A binder for this site on MPT64, an immunogenic protein of Mycobacterium tuberculosis, has to cover a largely nonpolar, proline-rich helical surface while accommodating the amides, hydroxyls and carboxylates around it. Burying hydrocarbon is generally favorable, but polar groups taken out of water need new partners. All structures and outcomes here are computed predictions that no measurement has verified.

Target sequence: APKTYCEELKGTDTGQACQIQMSDPAYNINISLPSYYPDQKSLENYIAQTRDKFLSAATSSTPREAPYELNITSATYQSAIPPRGTQAVVLKVYQNAGGTHPTTTYKAFDWDQAYRKPITYDTLWQADTDPLPVVFPIVQGELSKQTGQQVSIAPNAGLDPVNYQNFAVTNDGVIFFFNPGELLPEAAGPTQVLVPRSAIDSMLA

Starting minibinder, 93 residues: SREIEEHEKSYRYLREYLRKLNRMVDAGALSPELREIFIDAGRVQAAAPAQELAELERRAAEGRASRADRARIRLLREEIRLIRRHVRRLESQ

Folding the sequences together gives this model.
Amino acid sequence: APKTYCEELKGTDTGQACQIQMSDPAYNINISLPSYYPDQKSLENYIAQTRDKFLSAATSSTPREAPYELNITSATYQSAIPPRGTQAVVLKVYQNAGGTHPTTTYKAFDWDQAYRKPITYDTLWQADTDPLPVVFPIVQGELSKQTGQQVSIAPNAGLDPVNYQNFAVTNDGVIFFFNPGELLPEAAGPTQVLVPRSAIDSMLA
Amino acid sequence: SREIEEHEKSYRYLREYLRKLNRMVDAGALSPELREIFIDAGRVQAAAPAQELAELERRAAEGRASRADRARIRLLREEIRLIRRHVRRLESQ
């Protein structure tokens, strides 16, 4: 029988998640992934690359008082868009690897069950639509509500597709995940905003 | 300078963005829900530029505004004018 992706990553399937744990005086790795995702190769490749890069940094450093940390958690999302809908996995990647401060970033994977292929920013939308003039004001307003302060995002950042590459399609709309520095200053940390279907249905592919 | 160029780029993005939204308004392409979202967003978008303008105008009144500050004042006034005009257009629907 072929190995599961969890076995390929040398993890333990708990029935609810795939857990990958490694401990060493120089580092700790704790990764929690879903037990299943249709595009297992993409997920496996990302995890392996991220882990290997972290290990290279952790094992080439001189003595430290505390180990470096790599912690990855995941959330899954789905939608029932006919004929078979979509699935998504969003990774939250925490690293404390000796930089100025620890980092936390998102990495999202989306899958179209009908066409059996990944969904990218470009394929999320109908051809020849211009979604960001609609999406940007919604995102800015929602971030203001979440923080209780007026949030001002520069139009050249808010209208740049490079800042909208991490998302999850759901029955309620599309959740966009923003890494530190993408729309808000790095100190604001990672954020997320649901853009409701009512605002974008006519432009979704 | 690089700072001035970034402000000019941001202004061009804002103008094109508002032009696209105004075309949607003129075409009748906005739901009542989306219209209210755009009104609220426009008010939020004007707030930070207005605060920055007030600070720079205080600096100018005190004789402390640089050449870059005065250029920024002019651009902020245009940004605020465009945003507020867009909001009024939405409100008149």
């Amino acid at each position: 029988a072929p190995k599961t992706y969890c076995e390929e990553l040398k993890g333990t399937d708990t029935g609810q998640a795939c857990q990958i744990q490694m401990s060493d005086p120089a580092y700790n790795i704790n990764i929690s992934l879903p037990s299943y995702y249709p595009d297992q190769k993409s997920l496996e490749n990302y995890i392996a690359q991220t882990r290997d890069k972290f290990l290279s940094a952790a094992t080439s450093s001189t003595p430290r008082e505390a180990p470096y940390e790599l912690n990855i958690t995941s959330a899954t999302y789905q939608s029932a868009i006919p004929p078979r809908g979509t699935q998504a996995v969003v990774l939250k990647v925490y690293q404390n690897a000796g930089g100025t401060h620890p980092t936390t970033t998102y990495k999202a994977f989306d899958w179209d069950q009908a066409y059996r292929k990944p969904i990218t920013y470009d394929t999320l939308w109908q051809a020849d639509t211009d979604p960001l003039p609609v999406v940007f004001p919604i995102v800015q307003g929602e971030l203001s509500k979440q923080t209780g302060q007026q949030v001002s995002i520069a139009p050249n950042a808010g209208l740049d597709p490079v800042n909208y590459q991490n998302f999850a399609v759901t029955n309620d709309g599309v959740i966009f995940f923003f890494n530190p520095g993408e729309l808000l200053p790095e100190a604001a940390g990672p954020t997320q905003v649901l853009v409701p279907r009512s605002a974008i249905d006519s432009m979704l592919a | 300078s690089r700072e001035i160029e970034e402000h000019e780029k941001s202004y061009r993005y804002l103008r094109e963005y508002l032009r696209k939204l105004n075309r949607m308004v003129d075409a009748g392409a906005l739901s009542p829900e989306l219209r209210e979202i755009f009104i609220d967003a426009g008010r939020v978008q004007a707030a930070a530029p207005a605060q920055e303008l007030a600070e720079l105008e205080r600096r100018a009144a005190e004789g402390r505004a640089s050449r870059a500050d005065r250029a920024r004042i002019r651009l902020l006034r245009e940004e605020i004018r465009l945003i507020r005009r867009h909001v009024r257009r939405l409100e008149s629907q």

At the start, the binder's first helix lays Tyr13, Leu14, Tyr17, Leu21 and Met24 across the target, from Pro155 to Val134, and its Lys20 forms a salt bridge with target Asp130. The second helix adds Ile37, Phe38, Ala41 and Val44. Each step modifies the best design so far, called the template.

Step 1. According to the prediction, K9R+S10N makes the binder better at holding the target. In the first helix, Lys9 and Ser10 only graze the target around Asn156. Arg9 has no lasting contact, whereas Asn10 hydrogen-bonds to the Asn156 backbone, and the backbone of binder Ala41 gains a bond to target Gln140. The longer reach of asparagine may explain the gain, but neither replacement is tested alone. Both enter the template.

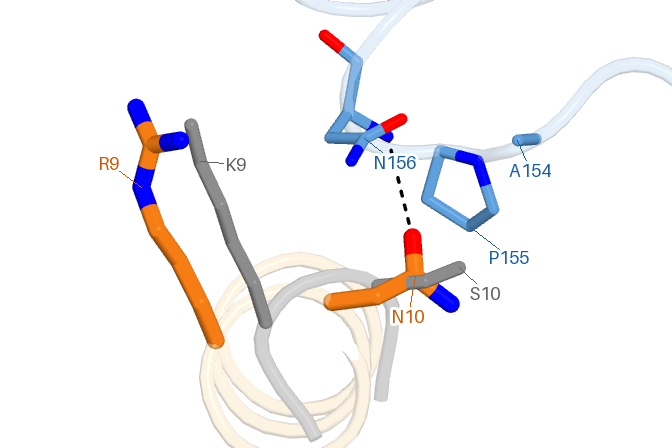
K9R+S10N near target Ala154, Pro155 and Asn156, with old side chains gray, new ones orange and target residues blue. Dashes in these pictures mark polar contacts in a single prediction; the text counts only contacts that most of the models share.

Step 2. L34Q is a large predicted regression from the template. Leu34, in the binder's second helix, rests against target Ala199; with glutamine there, the binder cannot be placed reliably. Exchanging hydrocarbon for an amide probably removes nonpolar support that this template needs. Leu34 stays.

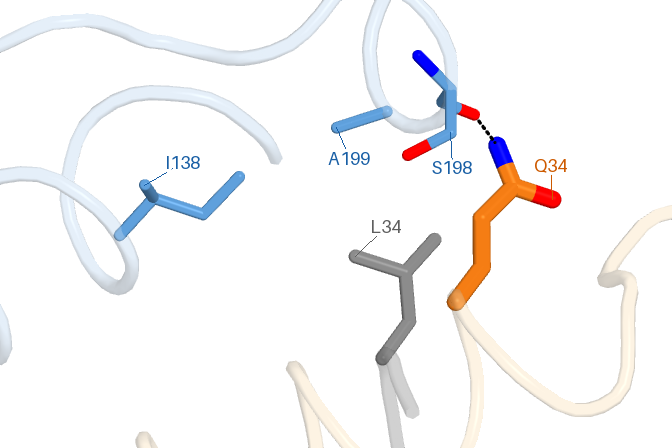
L34Q beside target Ile138, Ser198 and Ala199.

Step 3. A47Q+L82G makes predicted binding far weaker. Binder Ala47, in the second helix, only brushes target Gln150, and Leu82, in the third, has no persistent target contact. The variant has no dependable bound arrangement to inspect. Glycine may destabilize the binder's helical fold, although its effect cannot be separated from that of Gln47. Neither is kept.

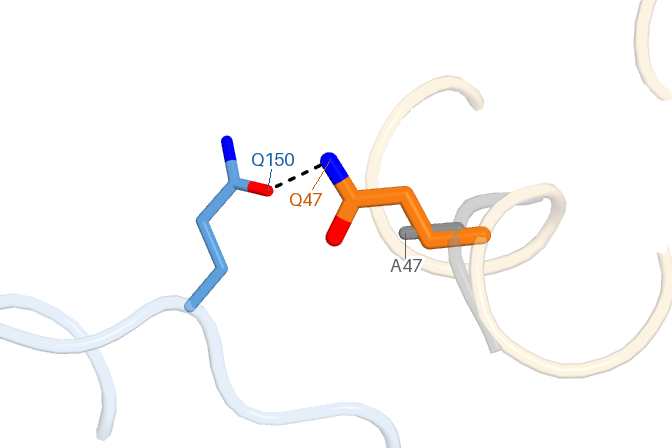
A47Q beside target Gln150.

Step 4. The prediction is that I37A leaves the binder much worse at holding the target. Ile37 of the second helix lies against target Ile138, and shortening it leaves the binder's placement uncertain. A methyl group is presumably too small to maintain this contact between branched hydrocarbons. The template keeps Ile37.

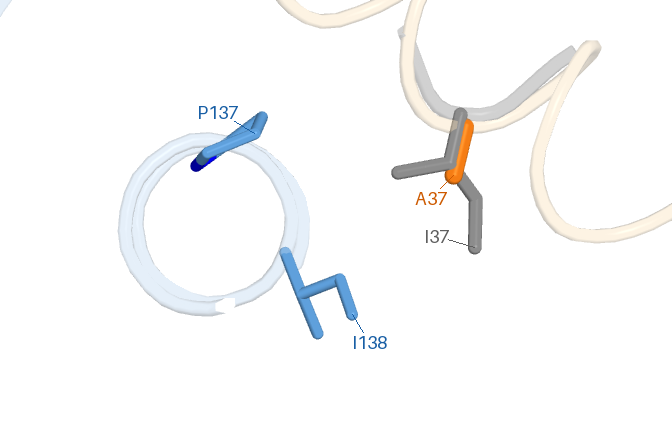
I37A beside target Pro137 and Ile138.

Step 5. V44S registers as a large computed setback. Val44, in the second helix, touches target Gln140, Gln150 and Ser152, while serine instead hydrogen-bonds to target Ser144. Farther away, binder Lys20 loses its packing against target Asp130, and binder Leu21 shifts from target Pro133 to Pro137. The new bond apparently cannot repay the lost packing, even among polar neighbors. Val44 stays.

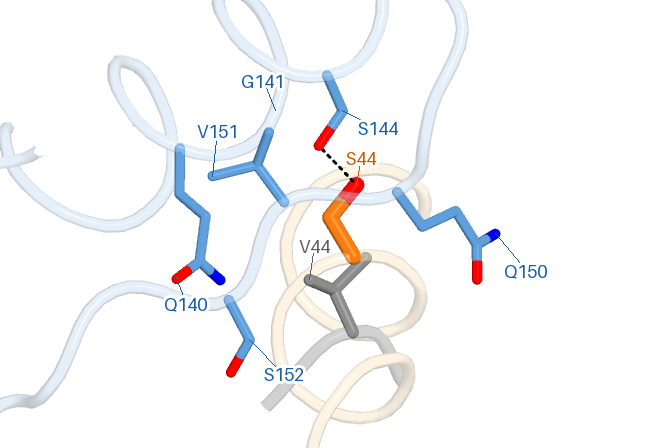
V44S among target Gln140, Ser144, Gln150 and Ser152.

Step 6. L34Q+A41F leaves modelled binding about the same. In the second helix, Gln34 gives up leucine's contact with target Ala199. Where Ala41 offers a methyl to target Pro137 and a backbone bond to Gln140, Phe41 spreads over Phe136, Pro137 and Gln140. Since L34Q alone is so damaging, the ring appears to compensate for it. The template is unchanged.

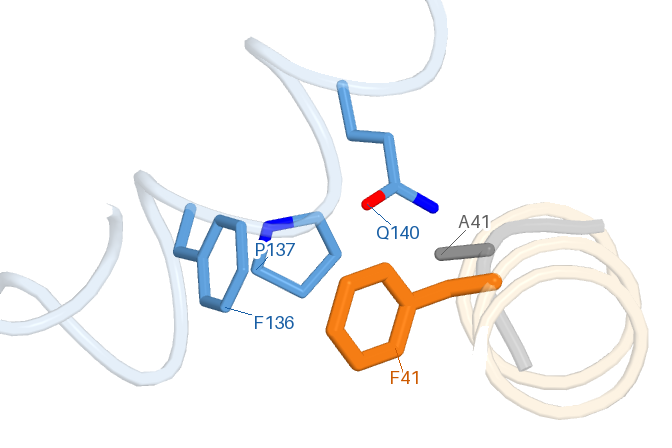
A41F beside target Phe136, Pro137 and Gln140.

Step 7. As modelled, V44Q+A47N makes the binder worse at holding the target. Binder Gln44 trades valine's packing for a hydrogen bond to target Ser144. Binder Asn47 presses against and hydrogen-bonds to target Gln150, which alanine scarcely reaches. As with V44S, the added bonds may gain little over those made with water, though either replacement could be responsible. Both are dropped.

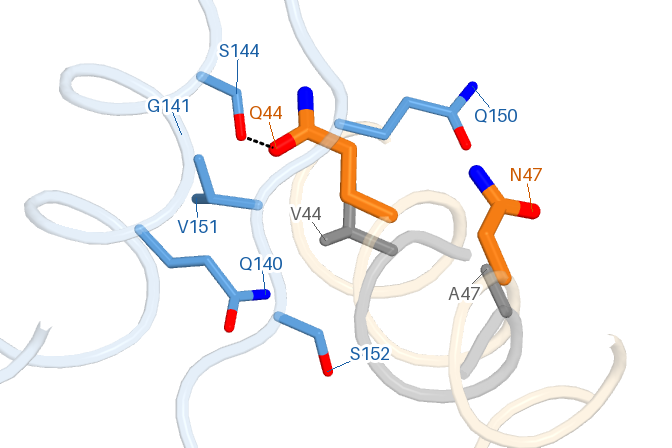
V44Q+A47N among target Gln140, Ser144, Gln150 and Ser152.

Step 8. Y13L+A41Y is a predicted regression from the template. Binder Tyr13 covers target Pro155, Asn156 and Leu159, but leucine here retains only Asn156. Binder Tyr41 meets target Phe136, Pro137 and Gln140, as phenylalanine does, while binder Leu14 and Leu34 lose target Pro155 and Ala199, respectively. The cost could lie in the smaller residue at 13 or in accommodating a hydroxyl at 41. The pair is not kept.

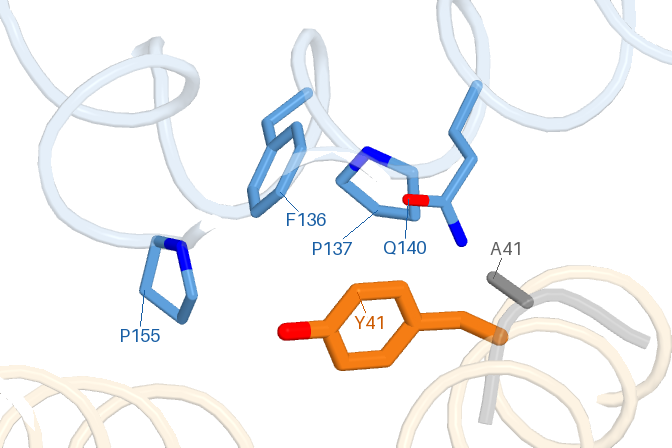
A41Y near target Phe136, Pro137, Gln140 and Pro155.

Step 9. Y13L alone makes no appreciable difference to expected binding. Binder Leu13 keeps target Pro155 and Asn156 while losing Leu159, so an aromatic ring seems dispensable here. This points to Tyr41, alone or in combination with Leu13, as the likely trouble in step 8. The template retains Tyr13.

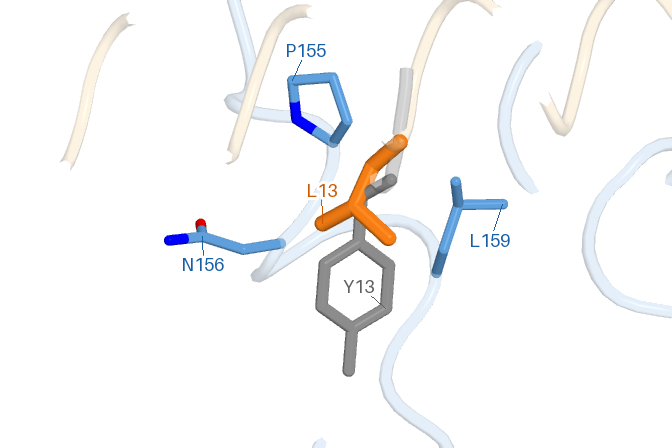
Y13L beside target Pro155, Asn156 and Leu159.

Step 10. According to the prediction, E6T loosens the binder's hold on the target. Glu6, early in the first helix, only skims target Asn156, and threonine has no regular partner on the target. These local contacts do not explain the decline. Threonine's lower helix propensity might disturb the helix, which would fit binder Leu14 and Leu21 losing target Pro155 and Pro133. Glu6 stays.

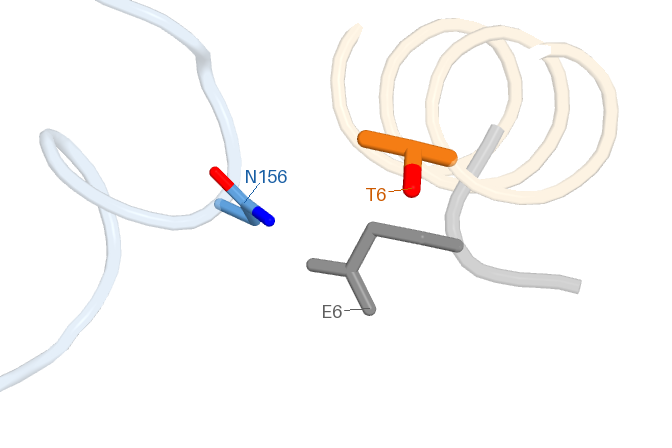
E6T near target Asn156.

Step 11. A41F is a computed improvement on the template. Binder Phe41 again lies across target Phe136, Pro137 and Gln140, giving up alanine's backbone bond to Gln140. Some packing is lost elsewhere, including that of binder Tyr17 with target Phe136. The broad nonpolar ring probably more than repays this, since aromatic faces pair well with proline and with other aromatics. Phe41 joins the template.

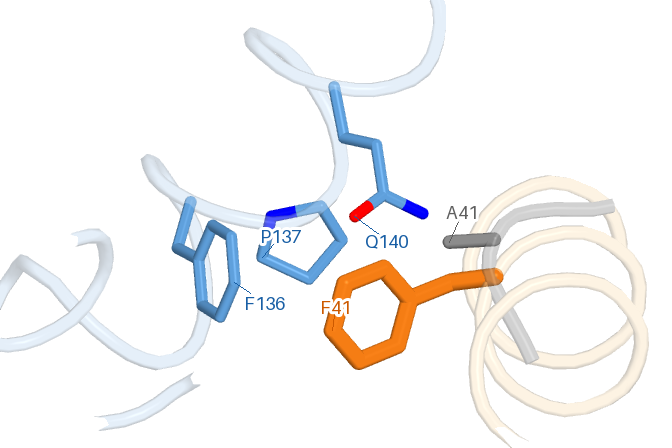
A41F with target Phe136, Pro137 and Gln140.

Step 12. L14M makes predicted binding stronger. Both side chains reach from the first helix to target Pro155. Binder Leu34 gains contact with target Val134, while binder Asn10 loses its packing and backbone bond with target Asn156. Flexible, unbranched methionine may fit the proline ring more closely, but the contacts alone do not establish why it helps. Met14 is carried forward.

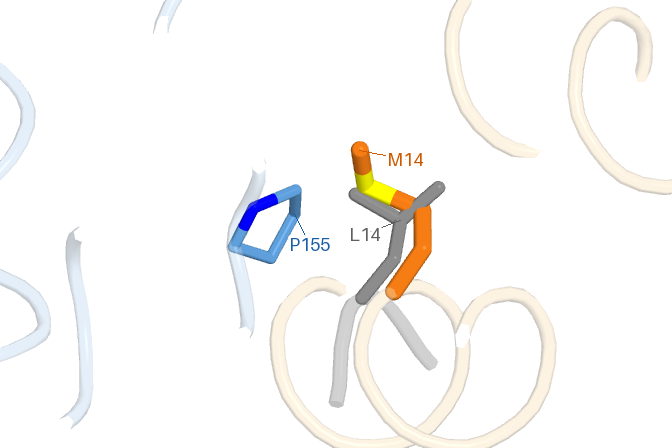
L14M beside target Pro155.

Step 13. By the prediction, S31T makes the binder about as good at holding the target as before. Position 31 lies in a binder loop, where neither serine nor threonine engages the target consistently, so the extra methyl presumably has little to act on. Ser31 stays.

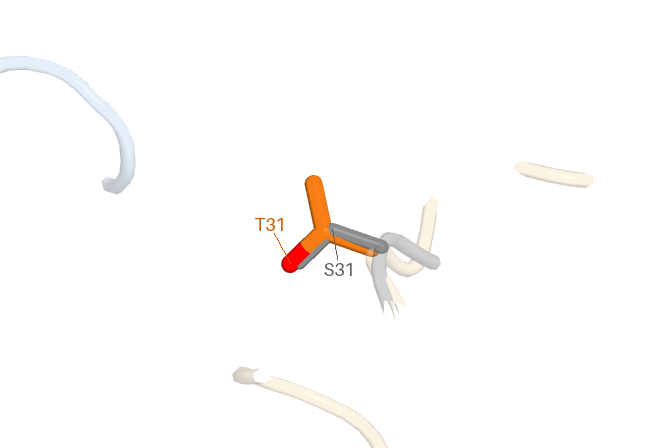
S31T, with no target residue close enough to be drawn.

Step 14. L34Q+F38A falls far behind the template in the prediction. In the second helix, Leu34 now sits against target Val134 and Ile138, and Phe38 against Val134 and Pro137. Gln34 merely grazes target Val134 and Ala199, and Ala38 makes no sustained contact. New polar links, including a salt bridge from binder Arg9 to target Asp160, do not rescue the design. Uncovering the nonpolar patch is the likely cause, though the share due to F38A is unknown. Neither replacement is kept.

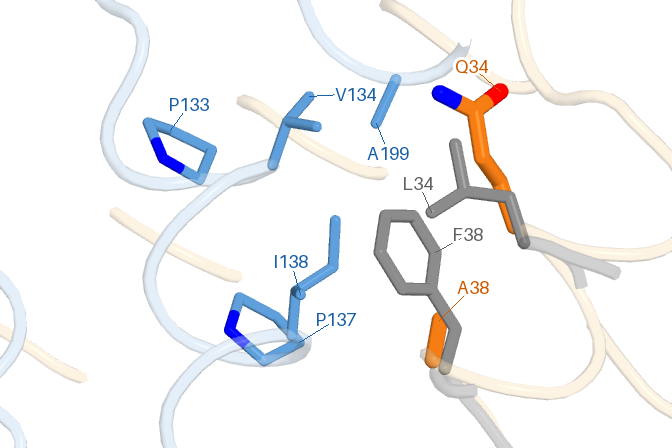
L34Q+F38A near target Pro133, Val134, Pro137, Ile138 and Ala199.

Step 15. F41A makes computed binding far weaker. Binder Ala41 still touches target Pro137 and regains its backbone bond to Gln140, but the ring's packing against Phe136 and Gln140 is gone. The reversal supports the inference from step 11 that coverage here is worth more than that bond. Phe41 stays.

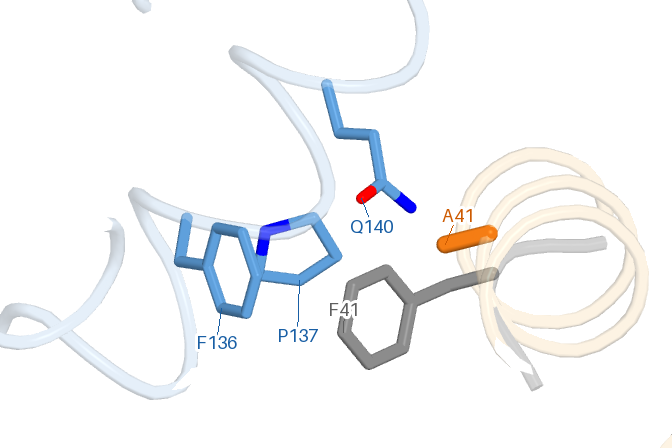
F41A beside target Phe136, Pro137 and Gln140.

The best design overall is the template from step 12, carrying K9R+S10N+L14M+A41F. It is predicted to be far better than the starting design, and its interface is modelled with confidence.

Final sequence: SREIEEHERNYRYMREYLRKLNRMVDAGALSPELREIFIDFGRVQAAAPAQELAELERRAAEGRASRADRARIRLLREEIRLIRRHVRRLESQ

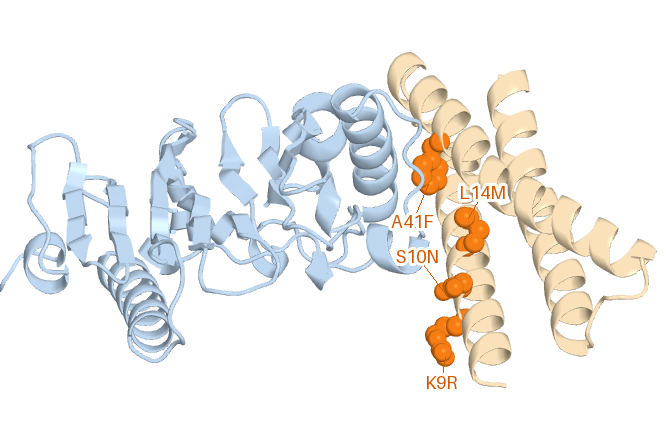
The whole final complex, with the target pale blue, the binder pale orange and side chains that differ from the start as orange spheres.

The predictions favor a binder whose second helix covers target Val134, Phe136, Pro137 and Ile138 with substantial nonpolar side chains: leucine at 34, isoleucine at 37 and phenylalanine at 41, along with Phe38, which is tested only in a pair. At the polar edge they favor Val44, lying against target Gln150 and Ser152. Next to it in the final model, binder Gln45 hydrogen-bonds to target Gln140 and the Ile153 backbone.

On the first helix, they prefer methionine to leucine at 14, against target Pro155, and accept tyrosine or leucine at 13. Arg9 and Asn10 are favored as a pair, with Asn10 bonding to target Asn156 in the final model. Binder Tyr17, Leu21 and Met24 cover the region around target Pro133 and Val134, and binder Lys20 pairs with target Asp130, though no replacement tests these positions.

The predictions argue against alanine at binder position 37 or 41, glutamine at 34, serine at 44 and threonine at 6. Tyrosine at 41, glutamine at 44 and glycine at 82 are suspect on evidence from paired replacements only. Across this site, they generally favor keeping nonpolar packing over trading it for an extra hydrogen bond.